# Reshaping a minibinder against DOPA 4,5-dioxygenase

The target is DOPA 4,5-dioxygenase from Podila minutissima.

Target sequence: MSSTSTTTTPTTTTQVADIAAPTASLSLTSEPATDSLKSTIAAEVKEYHFHLYFFQNNARSRESAVAIRNKLTELIDQSYVTIVPQDVPGGVHADPIGPHVIGSFEVWCPIESFARTFSWFTLNRGKHSVLVHPLTKEQLLDHSTRAVWMGQSLPLDVEIFKQDVLDHYPLEHPEYELGYSAKDAIVA

Starting binder sequence: MFTKRIERLLEEHDEEVYFLMFRVMREGAQGFNPMNVDESDPEEMKKFEEFLKLLDKELDKVFPNVK

A model of the two together, with the target as the first chain:
Amino acid sequence: MSSTSTTTTPTTTTQVADIAAPTASLSLTSEPATDSLKSTIAAEVKEYHFHLYFFQNNARSRESAVAIRNKLTELIDQSYVTIVPQDVPGGVHADPIGPHVIGSFEVWCPIESFARTFSWFTLNRGKHSVLVHPLTKEQLLDHSTRAVWMGQSLPLDVEIFKQDVLDHYPLEHPEYELGYSAKDAIVA
Amino acid sequence: MFTKRIERLLEEHDEEVYFLMFRVMREGAQGFNPMNVDESDPEEMKKFEEFLKLLDKELDKVFPNVK
């Protein structure tokens, strides 16, 4: 008995198609799967959070996190990227908040800004762990199976997420007309 | 609420202590945060005391000369 994992052919909706002699997977129709594509686009992640963590009992760790936030703010002010660090007293959450078990700061990032923001954090986070998670209607999954970590991951207190599916996307900054609020966005 | 031992170690070895705390958290029940315990909830206090016991065992391995 052998265990083989090699069946990888993409499933194609088969309809009437132009003639293709040898049997390759044929589309029997030239019609694209337009409704399936629209559904895929409507379900896309269009906004993210980045969370940078620091050890709150370590003054150097906190000062480093604040310095990183300040550098990012200077770049935002110069229109390097359109993202929004959460406005909190002192610039950072000095204590645990929500699912975050140590000190942190949060940045809202629309999909239009994601590549530049992600790249910047990879180069500039220093020793700080960074959580990147989508903003969907499923907050538990966003903070668990969909979470992406730069550096050492941390456990998150995800039991605070009581609702399986939110009624609405969390539109945090619709004034920028980016992400879920972009003109002509296809949103589920 | 942390023990005197843990608080001393956080002052000098915070990074190592935090990562040991994270290890204990991952091996225990998810959804419990020992850095934000509701002292009025007996179930959370029970989990916290179990967390402290497990953390002391890890601290004994890493800092055997600090009690």

Nothing here was measured at the bench: every structure and outcome is a computed prediction.

## The second helix and the loop beyond it

The first design puts glutamine in place of Phe19, which sits on the binder's second helix against the target's Phe55 and Gln152. Put simply, the binder is predicted to stick about as tightly as before. Glutamine gives up Phe55 but hydrogen-bonds to Gln152, perhaps an even trade. The starting sequence remains the working design.

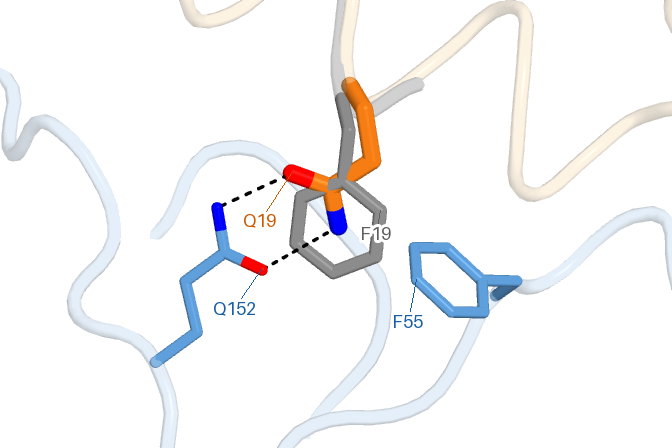
Glutamine (orange) in place of Phe19 (gray), with the target's Phe55 and Gln152 in blue. Here and below, any dashes link polar atoms that lie close in one sampled model; the discussion ignores those that don't recur across predictions.

Next comes leucine in place of Arg26, which hydrogen-bonds to the side chain and backbone of target Ser153 and lies along Leu154 and Pro155. The modelled interface becomes weaker, so Arg26 stays. No reliable binding arrangement emerges, plausibly because leucine's side chain cannot supply those hydrogen bonds.

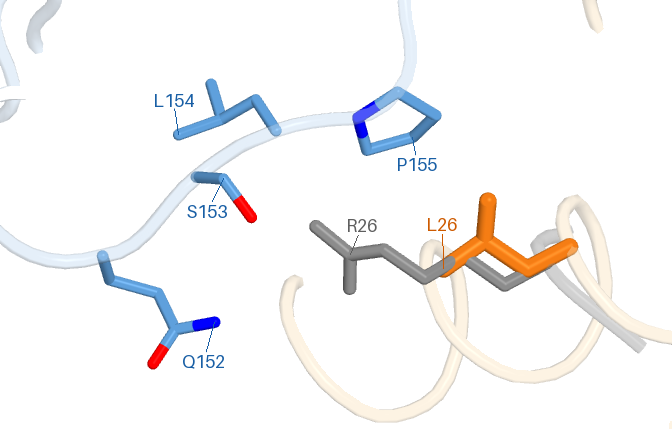
Leucine in place of Arg26, beside target residues Gln152 to Pro155.

Aspartate in place of Gly31 alters a loop residue that only grazes the target's Asp157 and Glu159. The change is predicted to hinder binding and is dropped. The aspartate rests against Glu159, where like charges probably repel.

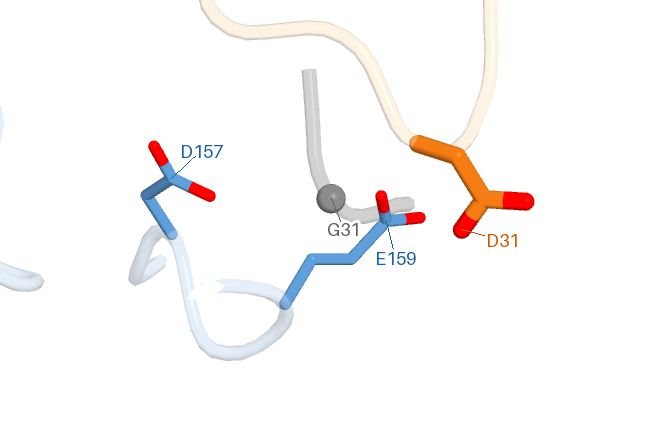
Aspartate in place of Gly31, near the target's Asp157 and Glu159.

Back on the second helix, methionine goes in place of Phe22, whose ring meets the target's Ile102, Leu154 and Pro155. This binder is expected to stick less tightly, and Phe22 stays. Its placement on the target becomes uncertain; a flexible chain may cover this hydrophobic patch less well than a flat ring.

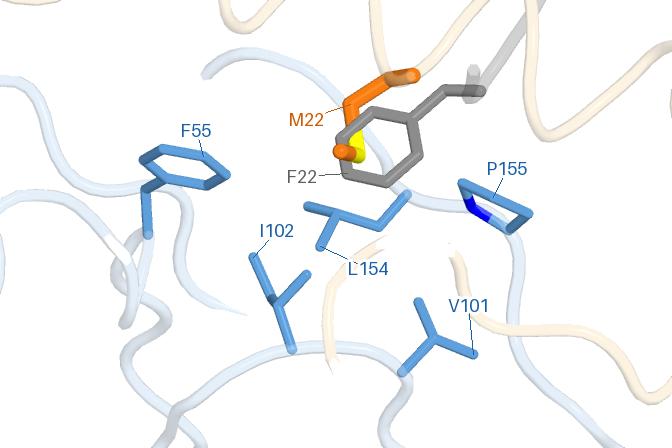
Methionine in place of Phe22, with the target's Ile102, Leu154 and Pro155.

## Around the target's Asn58 and Ile102

Alanine in place of Asp14 removes a second-helix side chain that touches and hydrogen-bonds to target Asn58. Under this change the predicted interface becomes stronger, and Ala14 joins the working design. Alanine still touches Asn58 and now meets target Phe55. A methyl group may suit that aromatic neighbour better than a charge that is costly to pull out of water.

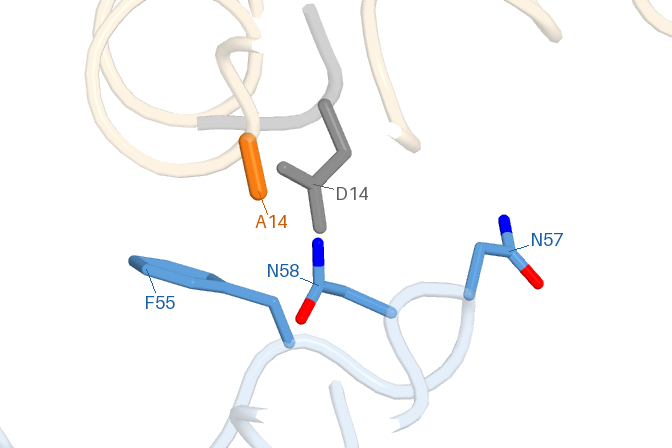
Alanine in place of Asp14, with the target's Phe55, Asn57 and Asn58.

The next design combines methionine in place of Leu10 with phenylalanine in place of Met35. Leu10, on the first helix, hydrogen-bonds through its backbone to target Asn58, while Met35, in the loop, touches target Ile102. Together the changes help predicted binding, and both are kept. Met10 retains the backbone bond and also reaches target Asn57, and Phe35 stays against Ile102. Closer packing is a plausible reason, though neither change can be credited separately.

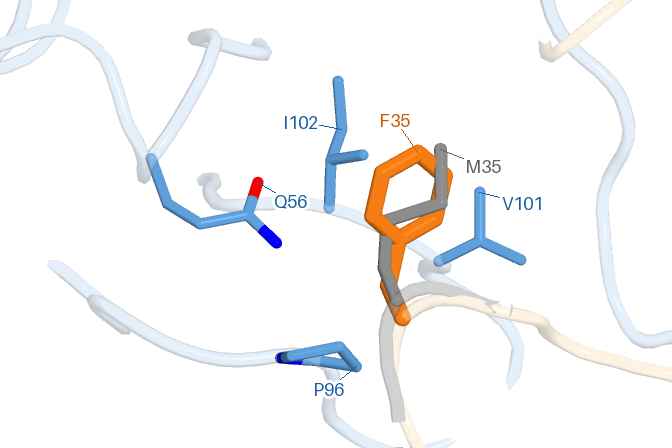
Phenylalanine in place of Met35, with the target's Gln56, Pro96, Val101 and Ile102.

## Facing the target's Leu154 and Pro155

Now leucine goes in place of Phe22, the ring lying against target Ile102, Leu154 and Pro155. The binder is predicted to stick far less tightly, and the change is discarded. It has no dependable placement, suggesting that hydrophobicity alone is not enough here.

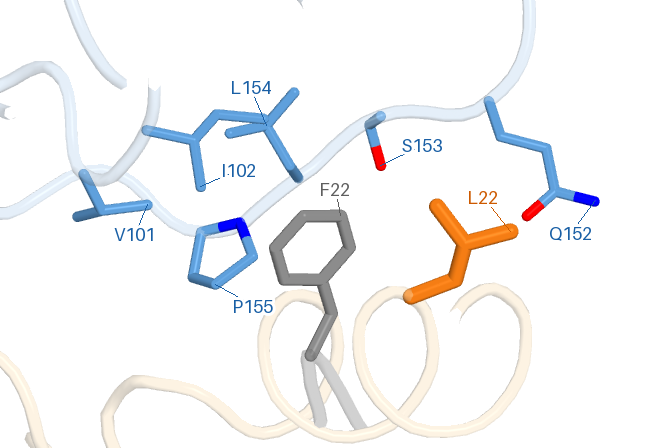
Leucine in place of Phe22, laid onto the earlier design's pose beside target Ile102, Leu154 and Pro155.

Isoleucine in place of Phe22 presents a differently branched chain to the same patch. The computed interface becomes weaker, so Phe22 stays. Isoleucine holds the target's Leu154 and Pro155 but misses Ile102, probably for lack of reach. The binder's Ala14 also loses target Phe55, and its Arg26 loses Leu154.

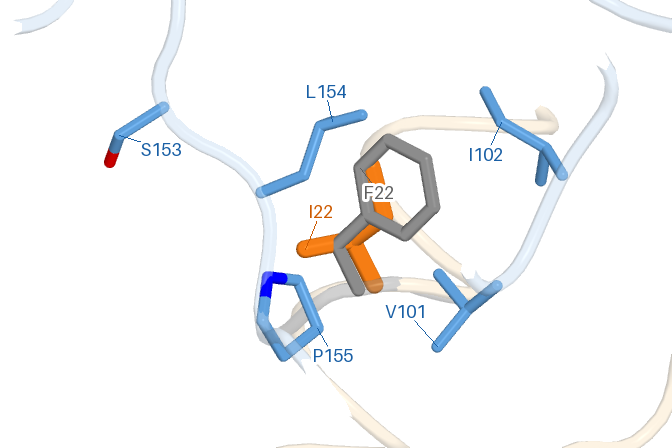
Isoleucine in place of Phe22, with the target's Ile102, Leu154 and Pro155.

## The binder's loops and the face toward target Phe55

Tyrosine in place of Phe2 comes with serine in place of Phe35. Phe2 only brushes target Asn57, whereas Phe35 rests on target Ile102. The pair greatly hinders modelled binding, and neither is kept. Tyr2 remains marginal, while Ser35 leaves Ile102 for the target's Pro96 and Val101, hydrogen-bonding to the latter's backbone. The binder's Asn33 shifts from Val101 to target Asp157, and its Asn36 loses Pro96. Disturbed loop packing may be responsible, but the changes are not tested apart.

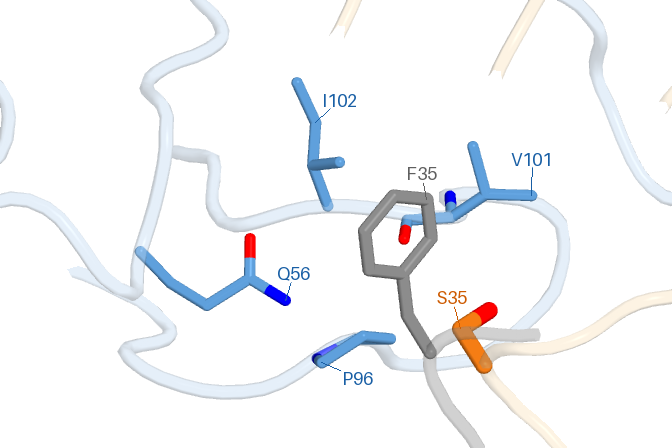
Serine in place of Phe35, with the target's Gln56, Pro96, Val101 and Ile102.

Another design has lysine in place of Glu15, which leans on target Phe55, and serine in place of Asn33, which leans on target Val101. This binder is expected to stick much less tightly and is set aside. Its position is too uncertain to read contacts from, so the charge reversal, the shorter loop side chain or both could be at fault.

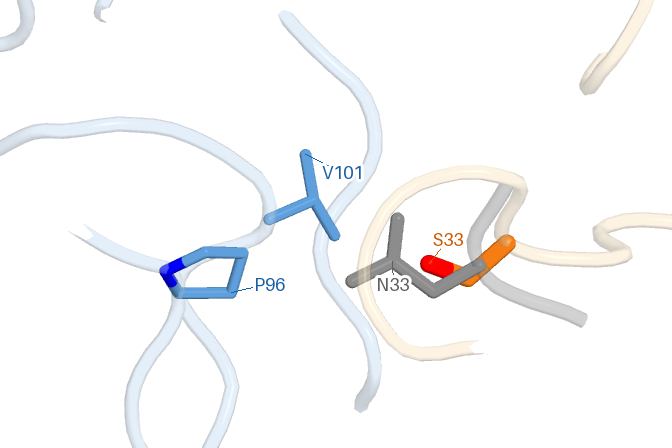
Serine in place of Asn33, laid onto the earlier design's pose near target Pro96 and Val101.

Glutamine in place of Phe19 returns, now with proline in place of Gln30. Phe19 contacts the target's Phe55 and Gln152, and Gln30, in the loop, just skims target Glu159. The predicted interface becomes stronger, and both changes enter the working design. Gln19 lies against Gln152, while Pro30 makes no lasting target contact. Proline may steady the loop, but the earlier neutral result for glutamine came in a different background, so credit remains with the pair.

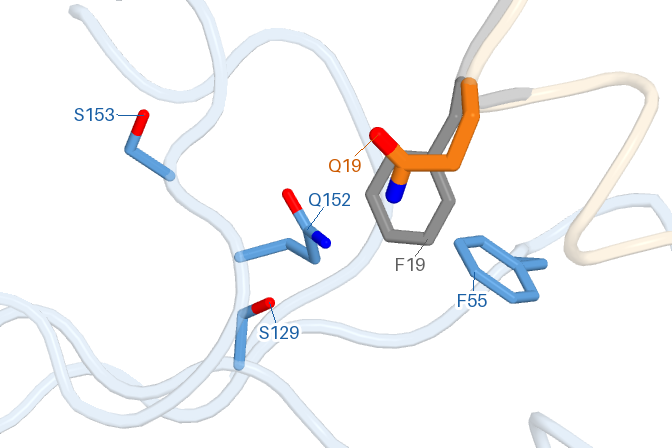
Glutamine in place of Phe19, with the target's Phe55, Ser129, Gln152 and Ser153.

Phenylalanine in place of Tyr18 is then paired with methionine in place of Phe22. Tyr18 sits against target Phe55 and Ile102 and hydrogen-bonds to Asn57's side chain and backbone; Phe22 covers target Ile102, Leu154 and Pro155. The combination is predicted to hinder binding severely and is dropped. No trustworthy arrangement results. Losing the tyrosine hydroxyl may contribute, but methionine at position 22 was already unfavourable alone.

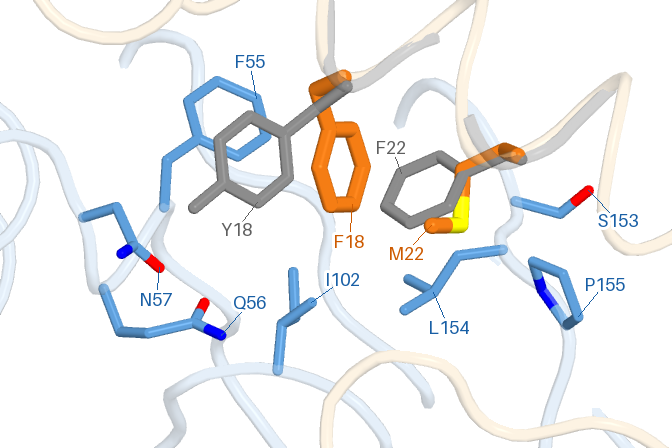
Phenylalanine in place of Tyr18 and methionine in place of Phe22, laid onto the earlier design's pose near target Phe55, Asn57, Ile102 and Leu154.

Arginine in place of Asn33 lengthens the loop residue that touches target Val101. The binder is predicted to stick much as before, so Asn33 stays. Arginine forms a salt bridge with target Asp157 and hydrogen-bonds to the backbone of target Gly98, while the binder's Tyr18 and Phe35 also gain contacts. The cost of ordering and desolvating a long, charged chain may cancel these gains.

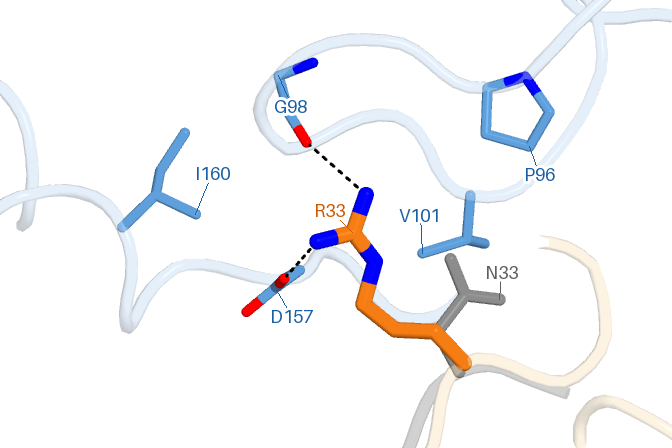
Arginine in place of Asn33, with the target's Gly98, Val101 and Asp157.

## The second helix opposite target Ser153

Lysine in place of Arg23 changes a residue with no persistent target contact. The modelled interface becomes stronger, and Lys23 joins the working design. Lysine makes no steady contact either. Elsewhere, the binder's Tyr18 now touches and hydrogen-bonds to target Gln56, and its Asn33 bonds to the backbone of target Val101. Any effect seems indirect, and the contacts do not show how it arises.

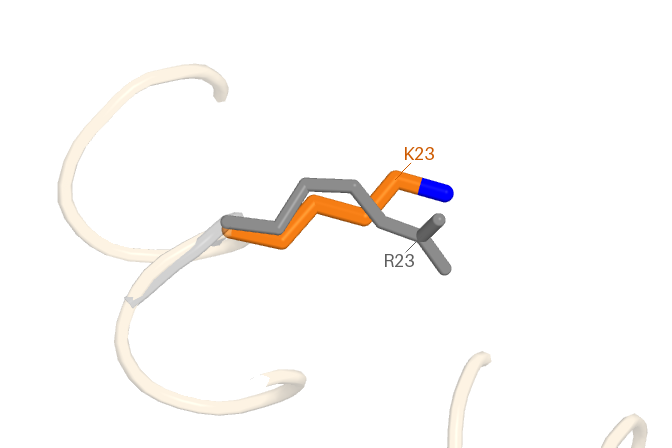
Lysine in place of Arg23, with no target residue near enough to draw.

Tyrosine in place of Phe22 adds a hydroxyl to the ring that meets target Ile102, Leu154 and Pro155. This strongly hinders predicted binding and is not kept. Tyrosine loses Ile102, and the binder's Asn33 loses its bond to target Val101. The hydroxyl probably fits poorly in this nonpolar patch.

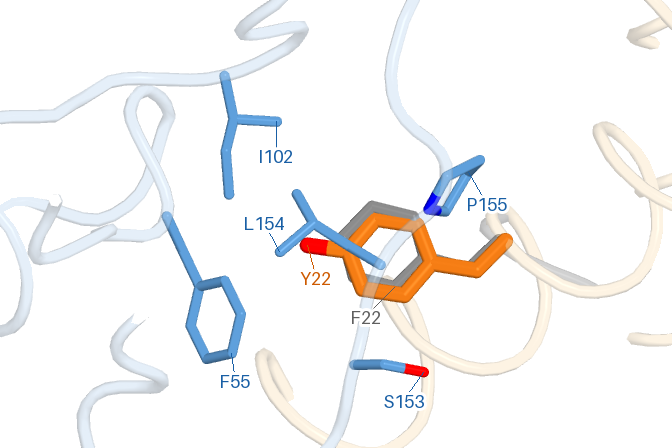
Tyrosine in place of Phe22, with the target's Phe55, Ile102, Leu154 and Pro155.

Histidine in place of Phe22, on that same patch, comes with glutamate in place of Arg26, which bonds to target Ser153 and touches Leu154. The binder is expected to stick far less tightly, and the working design stands. His22 hydrogen-bonds to Ser153 instead of covering the patch, Glu26 finds no stable partner, and the binder shifts, rearranging its contacts around target Asn58. Lost hydrophobic packing and the reversed charge could both contribute.

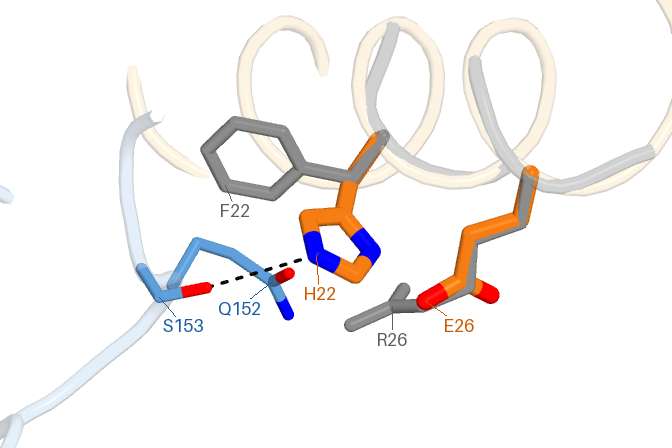
Histidine in place of Phe22 and glutamate in place of Arg26, with the old binder laid onto the new pose near target Gln152 and Ser153.

## The whole interface

The best design carries Met10, Ala14, Gln19, Lys23, Pro30 and Phe35. It is predicted to bind far better than the starting binder, with a confidently modelled interface.

Final binder sequence: MFTKRIERLMEEHAEEVYQLMFKVMREGAPGFNPFNVDESDPEEMKKFEEFLKLLDKELDKVFPNVK

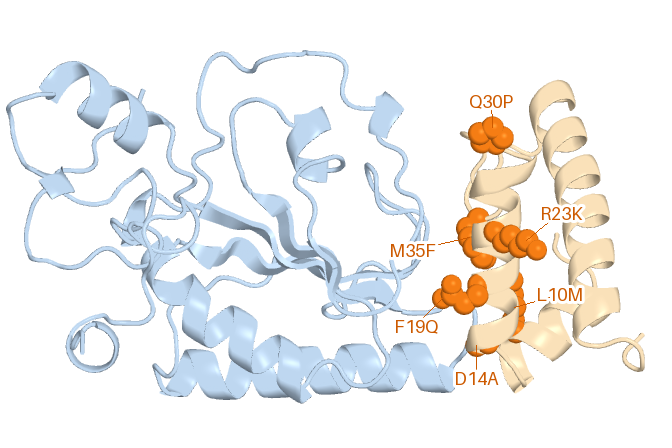
The final complex, with the target pale blue, the binder pale orange and the changed side chains as orange spheres.

The predictions favour a helix that lays aromatic rings against the target's loops. The clearest preference is phenylalanine at binder position 22, spanning target Ile102, Leu154 and Pro155. They also favour keeping arginine at 26, which bonds to target Ser153. Binder Tyr18, though never varied alone, combines packing on target Phe55 and Ile102 with hydrogen bonds to Gln56 and Asn57.

Around this core, the favoured binder has a small nonpolar residue at 14, methionine at 10 together with phenylalanine at 35, glutamine at 19 together with proline at 30, and lysine at 23. It retains Glu15 against target Phe55, and Met25 and Asn33 against target Val101.

The predictions argue against aliphatic chains or more polar rings at binder position 22, against leucine at 26, and against an acid at 31 beside the target's Asp157 and Glu159. They also give no automatic reward for an added hydrogen bond or salt bridge, especially when it displaces existing packing.